# Fitting a minibinder to a transketolase-like domain

How can a small protein cover a surface that mixes greasy side chains, glycines and a few polar groups? Nonpolar groups favor burial, but only where they fit, while a buried charge needs a partner to replace the water it loses. This is the problem posed by the target, a bacterial transketolase-like pyrimidine-binding domain-containing protein. All structures and outcomes here, including any effect on binding, are computed rather than measured.

Target sequence: MKYFDELKRSMEFLAADPRVVFMGQAVAVPGTAMSNTLKDVAPGRLIELPVAEELQMGMTTGLALAGQVPVSIFPRWNFLMCGLSQLVNHLDKLAVMSNGGYKAKAIVRTGIGSERPLHPQHQHVGDYTEALRLMCKSIEVIRLDEPEDIFPAYERALLRDDGRSTLIVEYGDYYSEK

Starting binder, 69 residues: GKVSIIVAEDKNGNTVVFVIEDDGKNTIIIAEFKNGELKVEIFDSKISYEEIKEKVKKELKDKEPIYAS

Backbone model:
Amino acid sequence: MKYFDELKRSMEFLAADPRVVFMGQAVAVPGTAMSNTLKDVAPGRLIELPVAEELQMGMTTGLALAGQVPVSIFPRWNFLMCGLSQLVNHLDKLAVMSNGGYKAKAIVRTGIGSERPLHPQHQHVGDYTEALRLMCKSIEVIRLDEPEDIFPAYERALLRDDGRSTLIVEYGDYYSEK
Amino acid sequence: GKVSIIVAEDKNGNTVVFVIEDDGKNTIIIAEFKNGELKVEIFDSKISYEEIKEKVKKELKDKEPIYAS
């Protein structure tokens, strides 16, 4: 079981749901590790966005409220940090704002930076997964340490009906190595 | 920049989402869901603020807001 293969399988599982829309940076641009996990997803399901993280997160919230299931992709953790206000103040509040009336949910996909060829420890210094867990009241934050964790996480994220969105943290190094 | 989100719906369940970033750039994303199809338009600094306002006004004409931030 390979990390990349499970990510690709998970994206294809998500794409089978007509509500799912993939959006973000480099999602439709061929030849990157992230875009390669989406290469068999129909192009009409991919929305390439400009580098504007707050705008992307706002669109994620809006599409979820409009009845879609956005899969919003921020290739690196530090890019997600630029949209943190929109994440915490809007996306995280979907269920509370509706008092249970909205069934809105979103899936945020991001990656921790490379441990290779750089020092293995440097990428984990900037990992704010636990801080996000403390800041988010509703969003479930899941880090994918093993290939076996990937499909169950995305299946849970898509099929949940508890009003929660899911933020999934991946290791960028593992796309080609694990 | 400051980001505003508007979600609106007509009587038939067709929806529109506006996401507007106000940080010196007039960037707007408009996503329209109509008859089971999603269409997305992205407008950057090549379109004036007044043109953006007219597009928003037109798209909201027969729709009721269900969310605004």

The binder lays five strands against the target's helices and neighboring strands and loops. Every edit is to the binder, and each variant is made from, and compared with, the best design so far.

## 1. Positions 21 and 67

Binder E21 rests on target L55, near the like charge of target E54, and binder Y67 lies against target L65 and M97. What do E21V and Y67Q do together?

The variant is far inferior by the score and has no reliably modelled pose. Losing the aromatic ring may outweigh any relief of charge repulsion, but the two edits cannot be separated.

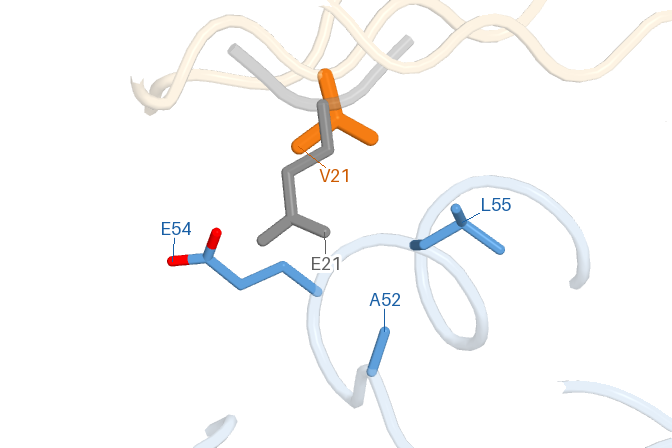
E21V near target A52, E54 and L55, with the old side chain gray, the new one orange and target residues blue. The close-ups each come from a single predicted structure, whose polar contacts are dashed; the text follows the consensus of the predictions, so the two can differ.

## 2. Positions 20, 21, 31 and 69

Besides E21 on target L55, binder A31 meets target M59, while I20 and S69 only graze target L55 and H90, respectively. How does a variant with I20V, E21M, A31R and S69M fare?

It is inferior by the score, and its placement is uncertain. A long, charged arginine facing methionine is a plausible cause, though any of the four edits could contribute.

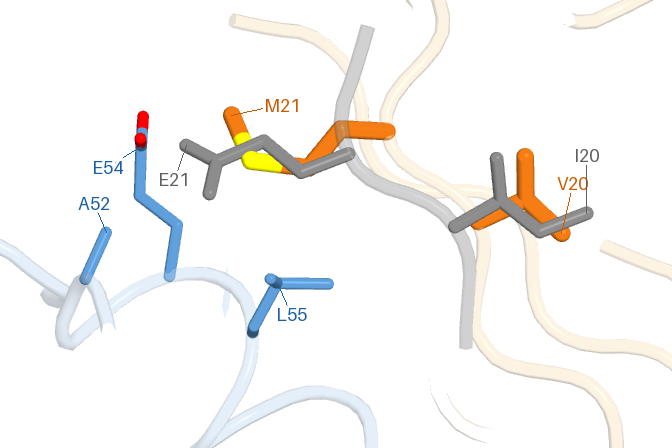
E21M and I20V near target A52, E54 and L55.

## 3. Position 29

Binder I29, on the third strand, touches target L55 and M59. What follows from I29M?

By the score, this variant is superior, and M29 is carried forward. It keeps both contacts and adds target L49. Methionine is unbranched and flexible, which probably lets it reach farther across this nonpolar patch.

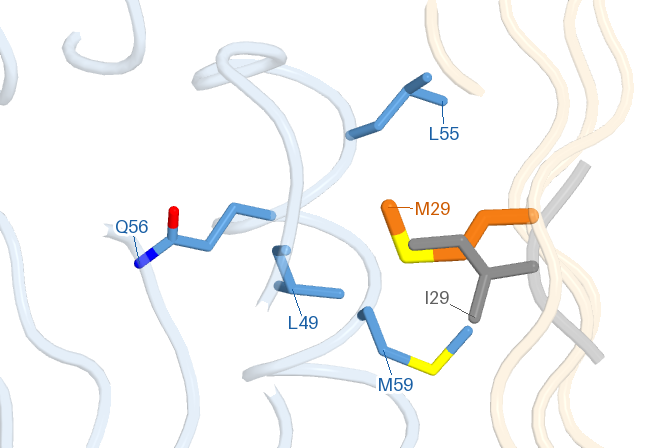
I29M among target L49, L55, Q56 and M59.

## 4. Positions 18 and 38

Binder F18 has no lasting contact with the target, whereas L38, on the fourth strand, touches target V21, I47 and L63. Where do F18K and L38F lead?

The pair is superior by the score, and both edits stay. K18 still makes no lasting contact, and F38 meets target I47, L49 and M59. Binder F33 gains target I47 and M59, and A31 gains L55, while T27 loses L55 and M29 loses L49 and M59. This rearranged packing may explain the gain, but neither edit can claim it alone.

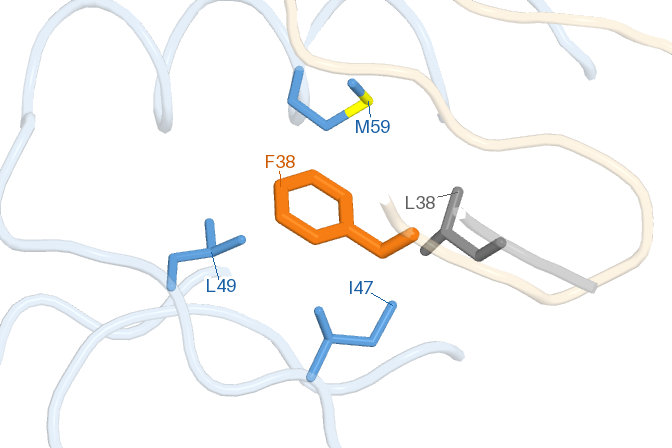
L38F beside target I47, L49 and M59, with the old binder laid onto the new pose.

## 5. Positions 17, 31, 32 and 33

Binder V17 covers target M59, G62 and L63, and A31 touches target L55. In the binder's third strand, E32 brushes target M59, and F33 meets target I47, M59 and L63. What happens with V17E, A31Q, E32L and F33L?

The result is far inferior by the score, with no dependable pose. Burying a carboxylate at position 17 would be costly, although the other edits may share responsibility.

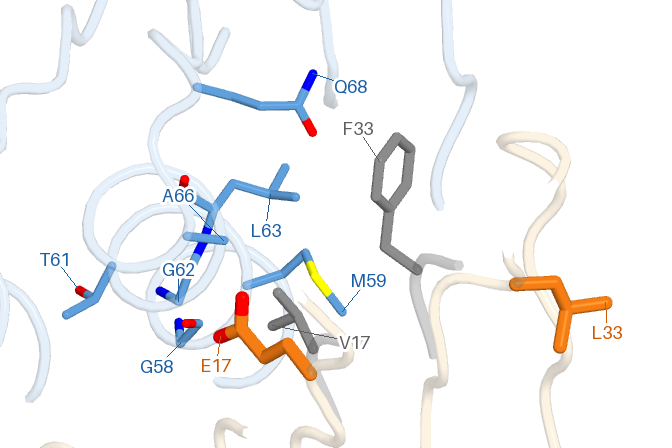
V17E and F33L near target M59, G62, L63 and Q68, with the variant laid onto the earlier design's pose.

## 6. Positions 5 and 67

Binder I5 lies across target G58, T61 and H90, and Y67 still meets target L65 and M97. How do I5V and Y67R compare?

They give a variant that is far inferior by the score. V5 retains only target G58, and R67 finds no stable partner. Both edits remove packing, so either or both could account for the drop.

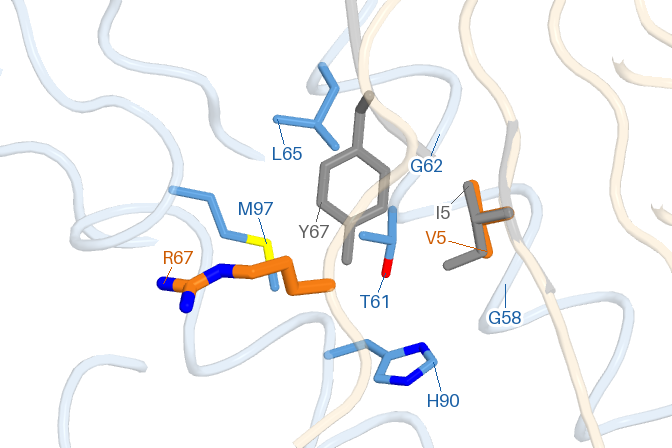
I5V and Y67R with target G58, T61, L65, H90 and M97.

## 7. Positions 17 and 38

Binder V17 sits over target M59, G62 and L63, and F38 against target I47, L49 and M59. What is the effect of V17W with F38L?

By the score it is far inferior, and no pose is predicted with confidence. Leucine has already served at position 38, so suspicion falls on tryptophan, which may be too bulky where the sheet approaches the target's helix.

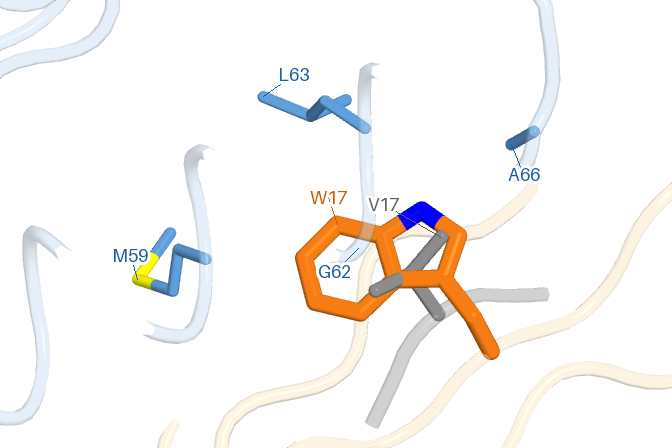
V17W facing target M59, G62, L63 and A66.

## 8. Positions 33, 38, 52 and 55

Binder F33 and F38 both touch target I47 and M59, with F33 also on L63 and F38 on L49. I52 and K55, in the binder's helix, have no persistent target contacts. What comes of F33I, F38I, I52L and K55Q?

This variant is far superior by the score, and all four edits are kept. I33 meets target L63 and Q68, and I38 meets target V21, I47, L63 and Q68. Binder T27 regains target L55, M29 regains M59, and A31 moves from L55 to M59, while Y67 leaves L65 and M97. Replacing two rings with compact side chains may let the sheet settle better. The helix edits remain away from the target, but an indirect contribution is possible.

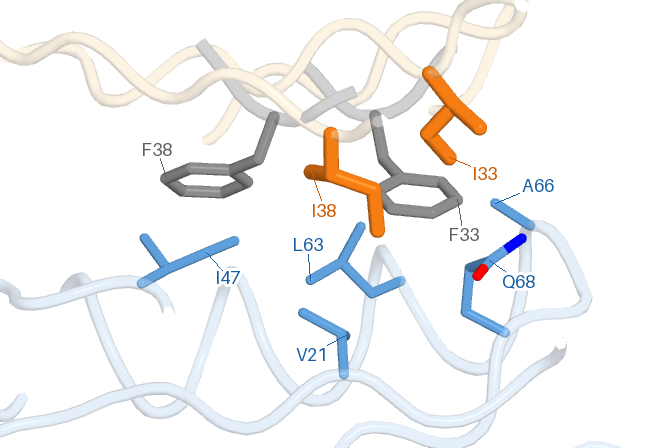
F38I and F33I near target V21, I47, L63 and Q68, with the old binder laid onto the new pose.

## 9. Positions 21 and 30

Binder E21 contacts target E54 and L55, placing two negative charges close together, and I30 just brushes target M59. What do E21K and I30V change?

The variant is about level by the score and is not adopted. K21 keeps both contacts and forms a salt bridge with target E54, while V30 still skims M59. The ion pair may do little more than repay the water it displaces, or the second edit may mask a benefit.

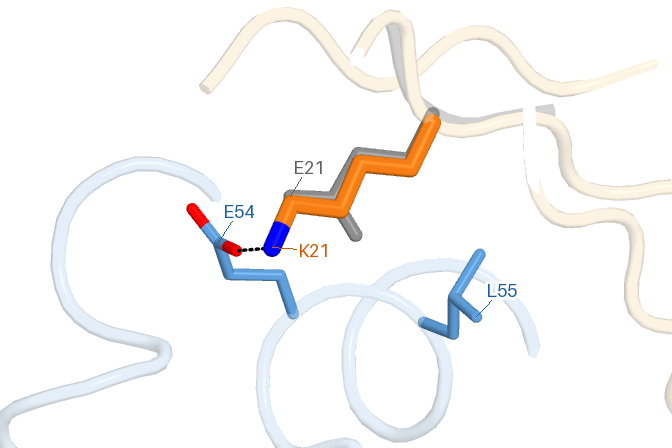
E21K beside target E54 and L55.

## 10. Position 31

Binder A31 presents a single methyl group to target M59. How does A31Y fare?

It is far inferior by the score. Y31 reaches target I47, M59 and L63, and binder Y67 returns to target L65 and M97. However, I33 loses target L63, and I38 loses V21 and Q68. The ring appears to crowd its neighbors out of their places.

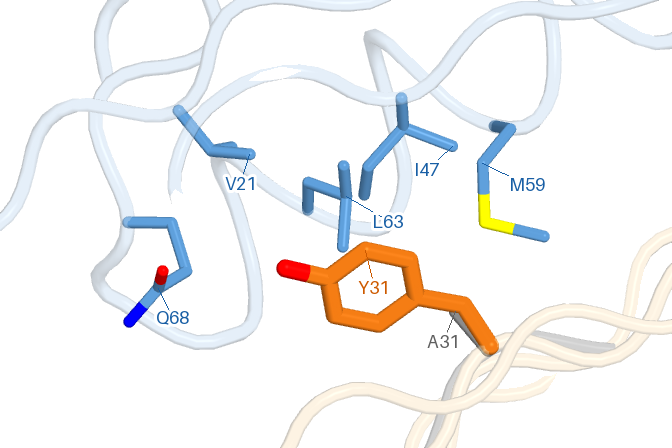
A31Y among target V21, I47, M59, L63 and Q68.

## 11. Positions 33 and 66

Binder I33 rests against target L63 and Q68, and I66 has only a glancing contact with target L65. What results from I33S and I66V?

By the score, the pair is far inferior. S33 merely grazes target Q68, while V66 still skims L65. Binder T15 gains target A66 and Y67 regains L65 and M97, as A68 loses M97. Serine probably leaves target L63 poorly covered, though it is not tested alone.

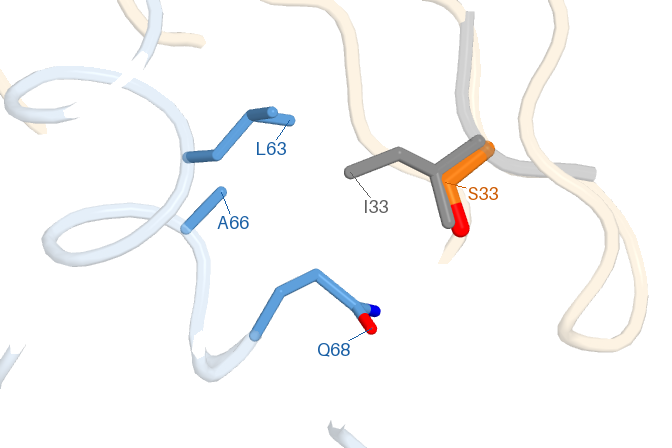
I33S near target L63, A66 and Q68.

## 12. Positions 1 and 31

The backbone of binder G1 hydrogen-bonds to target E54, and A31 touches target M59. Where does G1I with A31L stand?

This combination is far inferior by the score. L31 contacts target L49, L55 and M59, but I1 loses the hydrogen bond, and binder V3 and E21 both leave target E54. Added bulk at either position may shift the sheet.

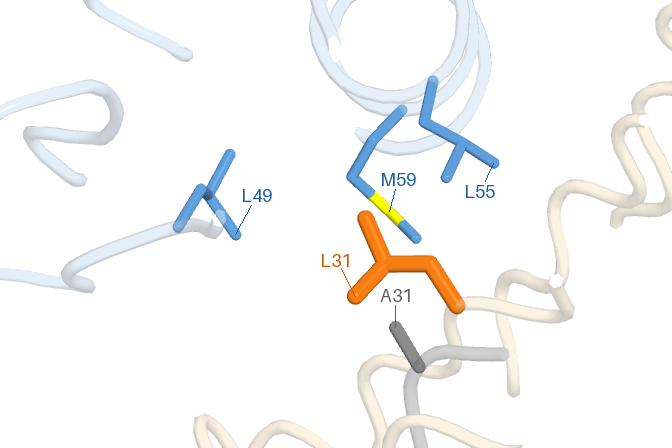
A31L with target L49, L55 and M59, with the old binder laid onto the new pose.

## 13. Positions 1, 19, 21 and 69

Binder G1 bonds to target E54, and V19 covers target L55, G58 and M59. Binder E21 meets target E54 and L55, and S69 brushes target H90. What do G1L, V19K, E21N and S69V produce?

The variant they make is far inferior by the score. K19 extends to target E54 and Q86 but leaves M59, N21 keeps its two partners, and V69 rests on target H90. Binder L1 loses contact, V3 loses target E54 and Q86, and Y67 replaces A68 at target M97. A charge in the nonpolar center and the lost hydrogen bond are both plausible costs.

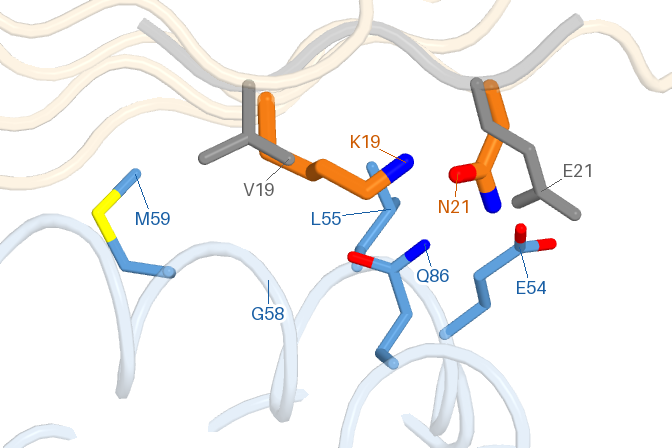
V19K and E21N with target E54, L55, G58, M59 and Q86.

## 14. Position 38

Binder I38 touches target V21, I47, L63 and Q68. What does I38F do in this setting?

On its own, the edit is far inferior by the score. F38 keeps target V21, I47 and Q68 but misses L63. Binder V7 loses target L65 and A68 loses M97, while Y67 regains both. Isoleucine seems the better shape here. Phenylalanine's earlier gain came against leucine, with different neighbors and an accompanying edit.

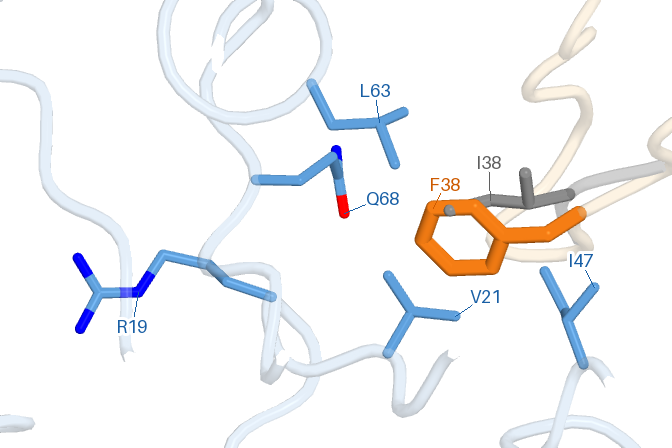
I38F near target V21, I47, L63 and Q68.

## 15. Positions 1 and 3

Binder G1 hydrogen-bonds to target E54, and V3 contacts target E54, Q86 and H90. How do G1N and V3T fare?

The variant is inferior by the score. The backbone of N1 bonds to target Q86 instead, and T3 loses target H90. Threonine resembles valine in shape, so its polarity may be the cost, but the changed hydrogen bond could also matter.

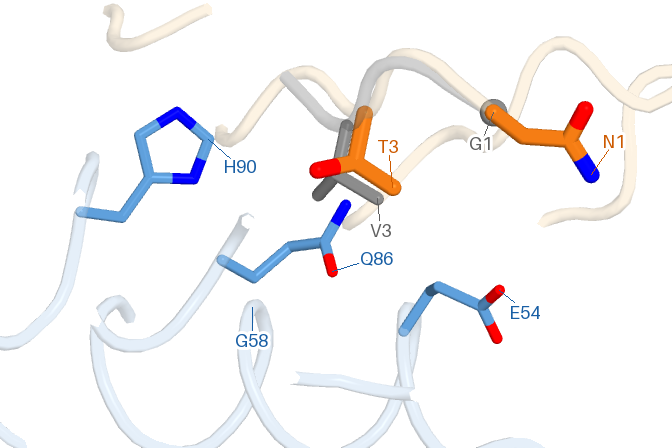
V3T and G1N with target E54, Q86 and H90.

## What this target wants

The best design overall is variant 8, which is far superior to the start by the score and has a confidently predicted interface. It carries F18K, I29M, F33I, L38I, I52L and K55Q.

Final binder: GKVSIIVAEDKNGNTVVKVIEDDGKNTIMIAEIKNGEIKVEIFDSKISYEELKEQVKKELKDKEPIYAS

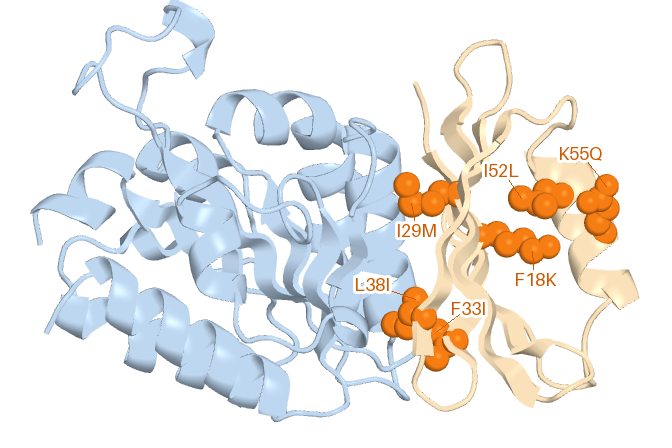
The final complex, with the target pale blue, the binder pale orange and side chains that differ from the start as orange spheres.

The predictions favor a sheet of modest nonpolar side chains. Binder V3, I5, V7, V17 and V19 cover the target's helical face, including G58 and G62, whose lack of side chains allows a close approach. Flexible M29 spans target L49, L55 and M59, and position 31 does best as a small alanine. Isoleucines at 33 and 38 share target L63 and Q68, with isoleucine preferred over phenylalanine at 38 in a direct test. Binder T27, V40, I42 and A68 complete the packing.

At the polar edge, the predictions favor keeping G1 and its backbone bond to target E54, while a salt bridge from position 21 shows no clear advantage. They disfavor bulk at 31 and, on the evidence of combined edits, charge at 17 or 19, tryptophan at 17, smaller side chains at 5 or 33, and glutamine or arginine at 67. New contacts are best judged alongside the neighboring ones they displace.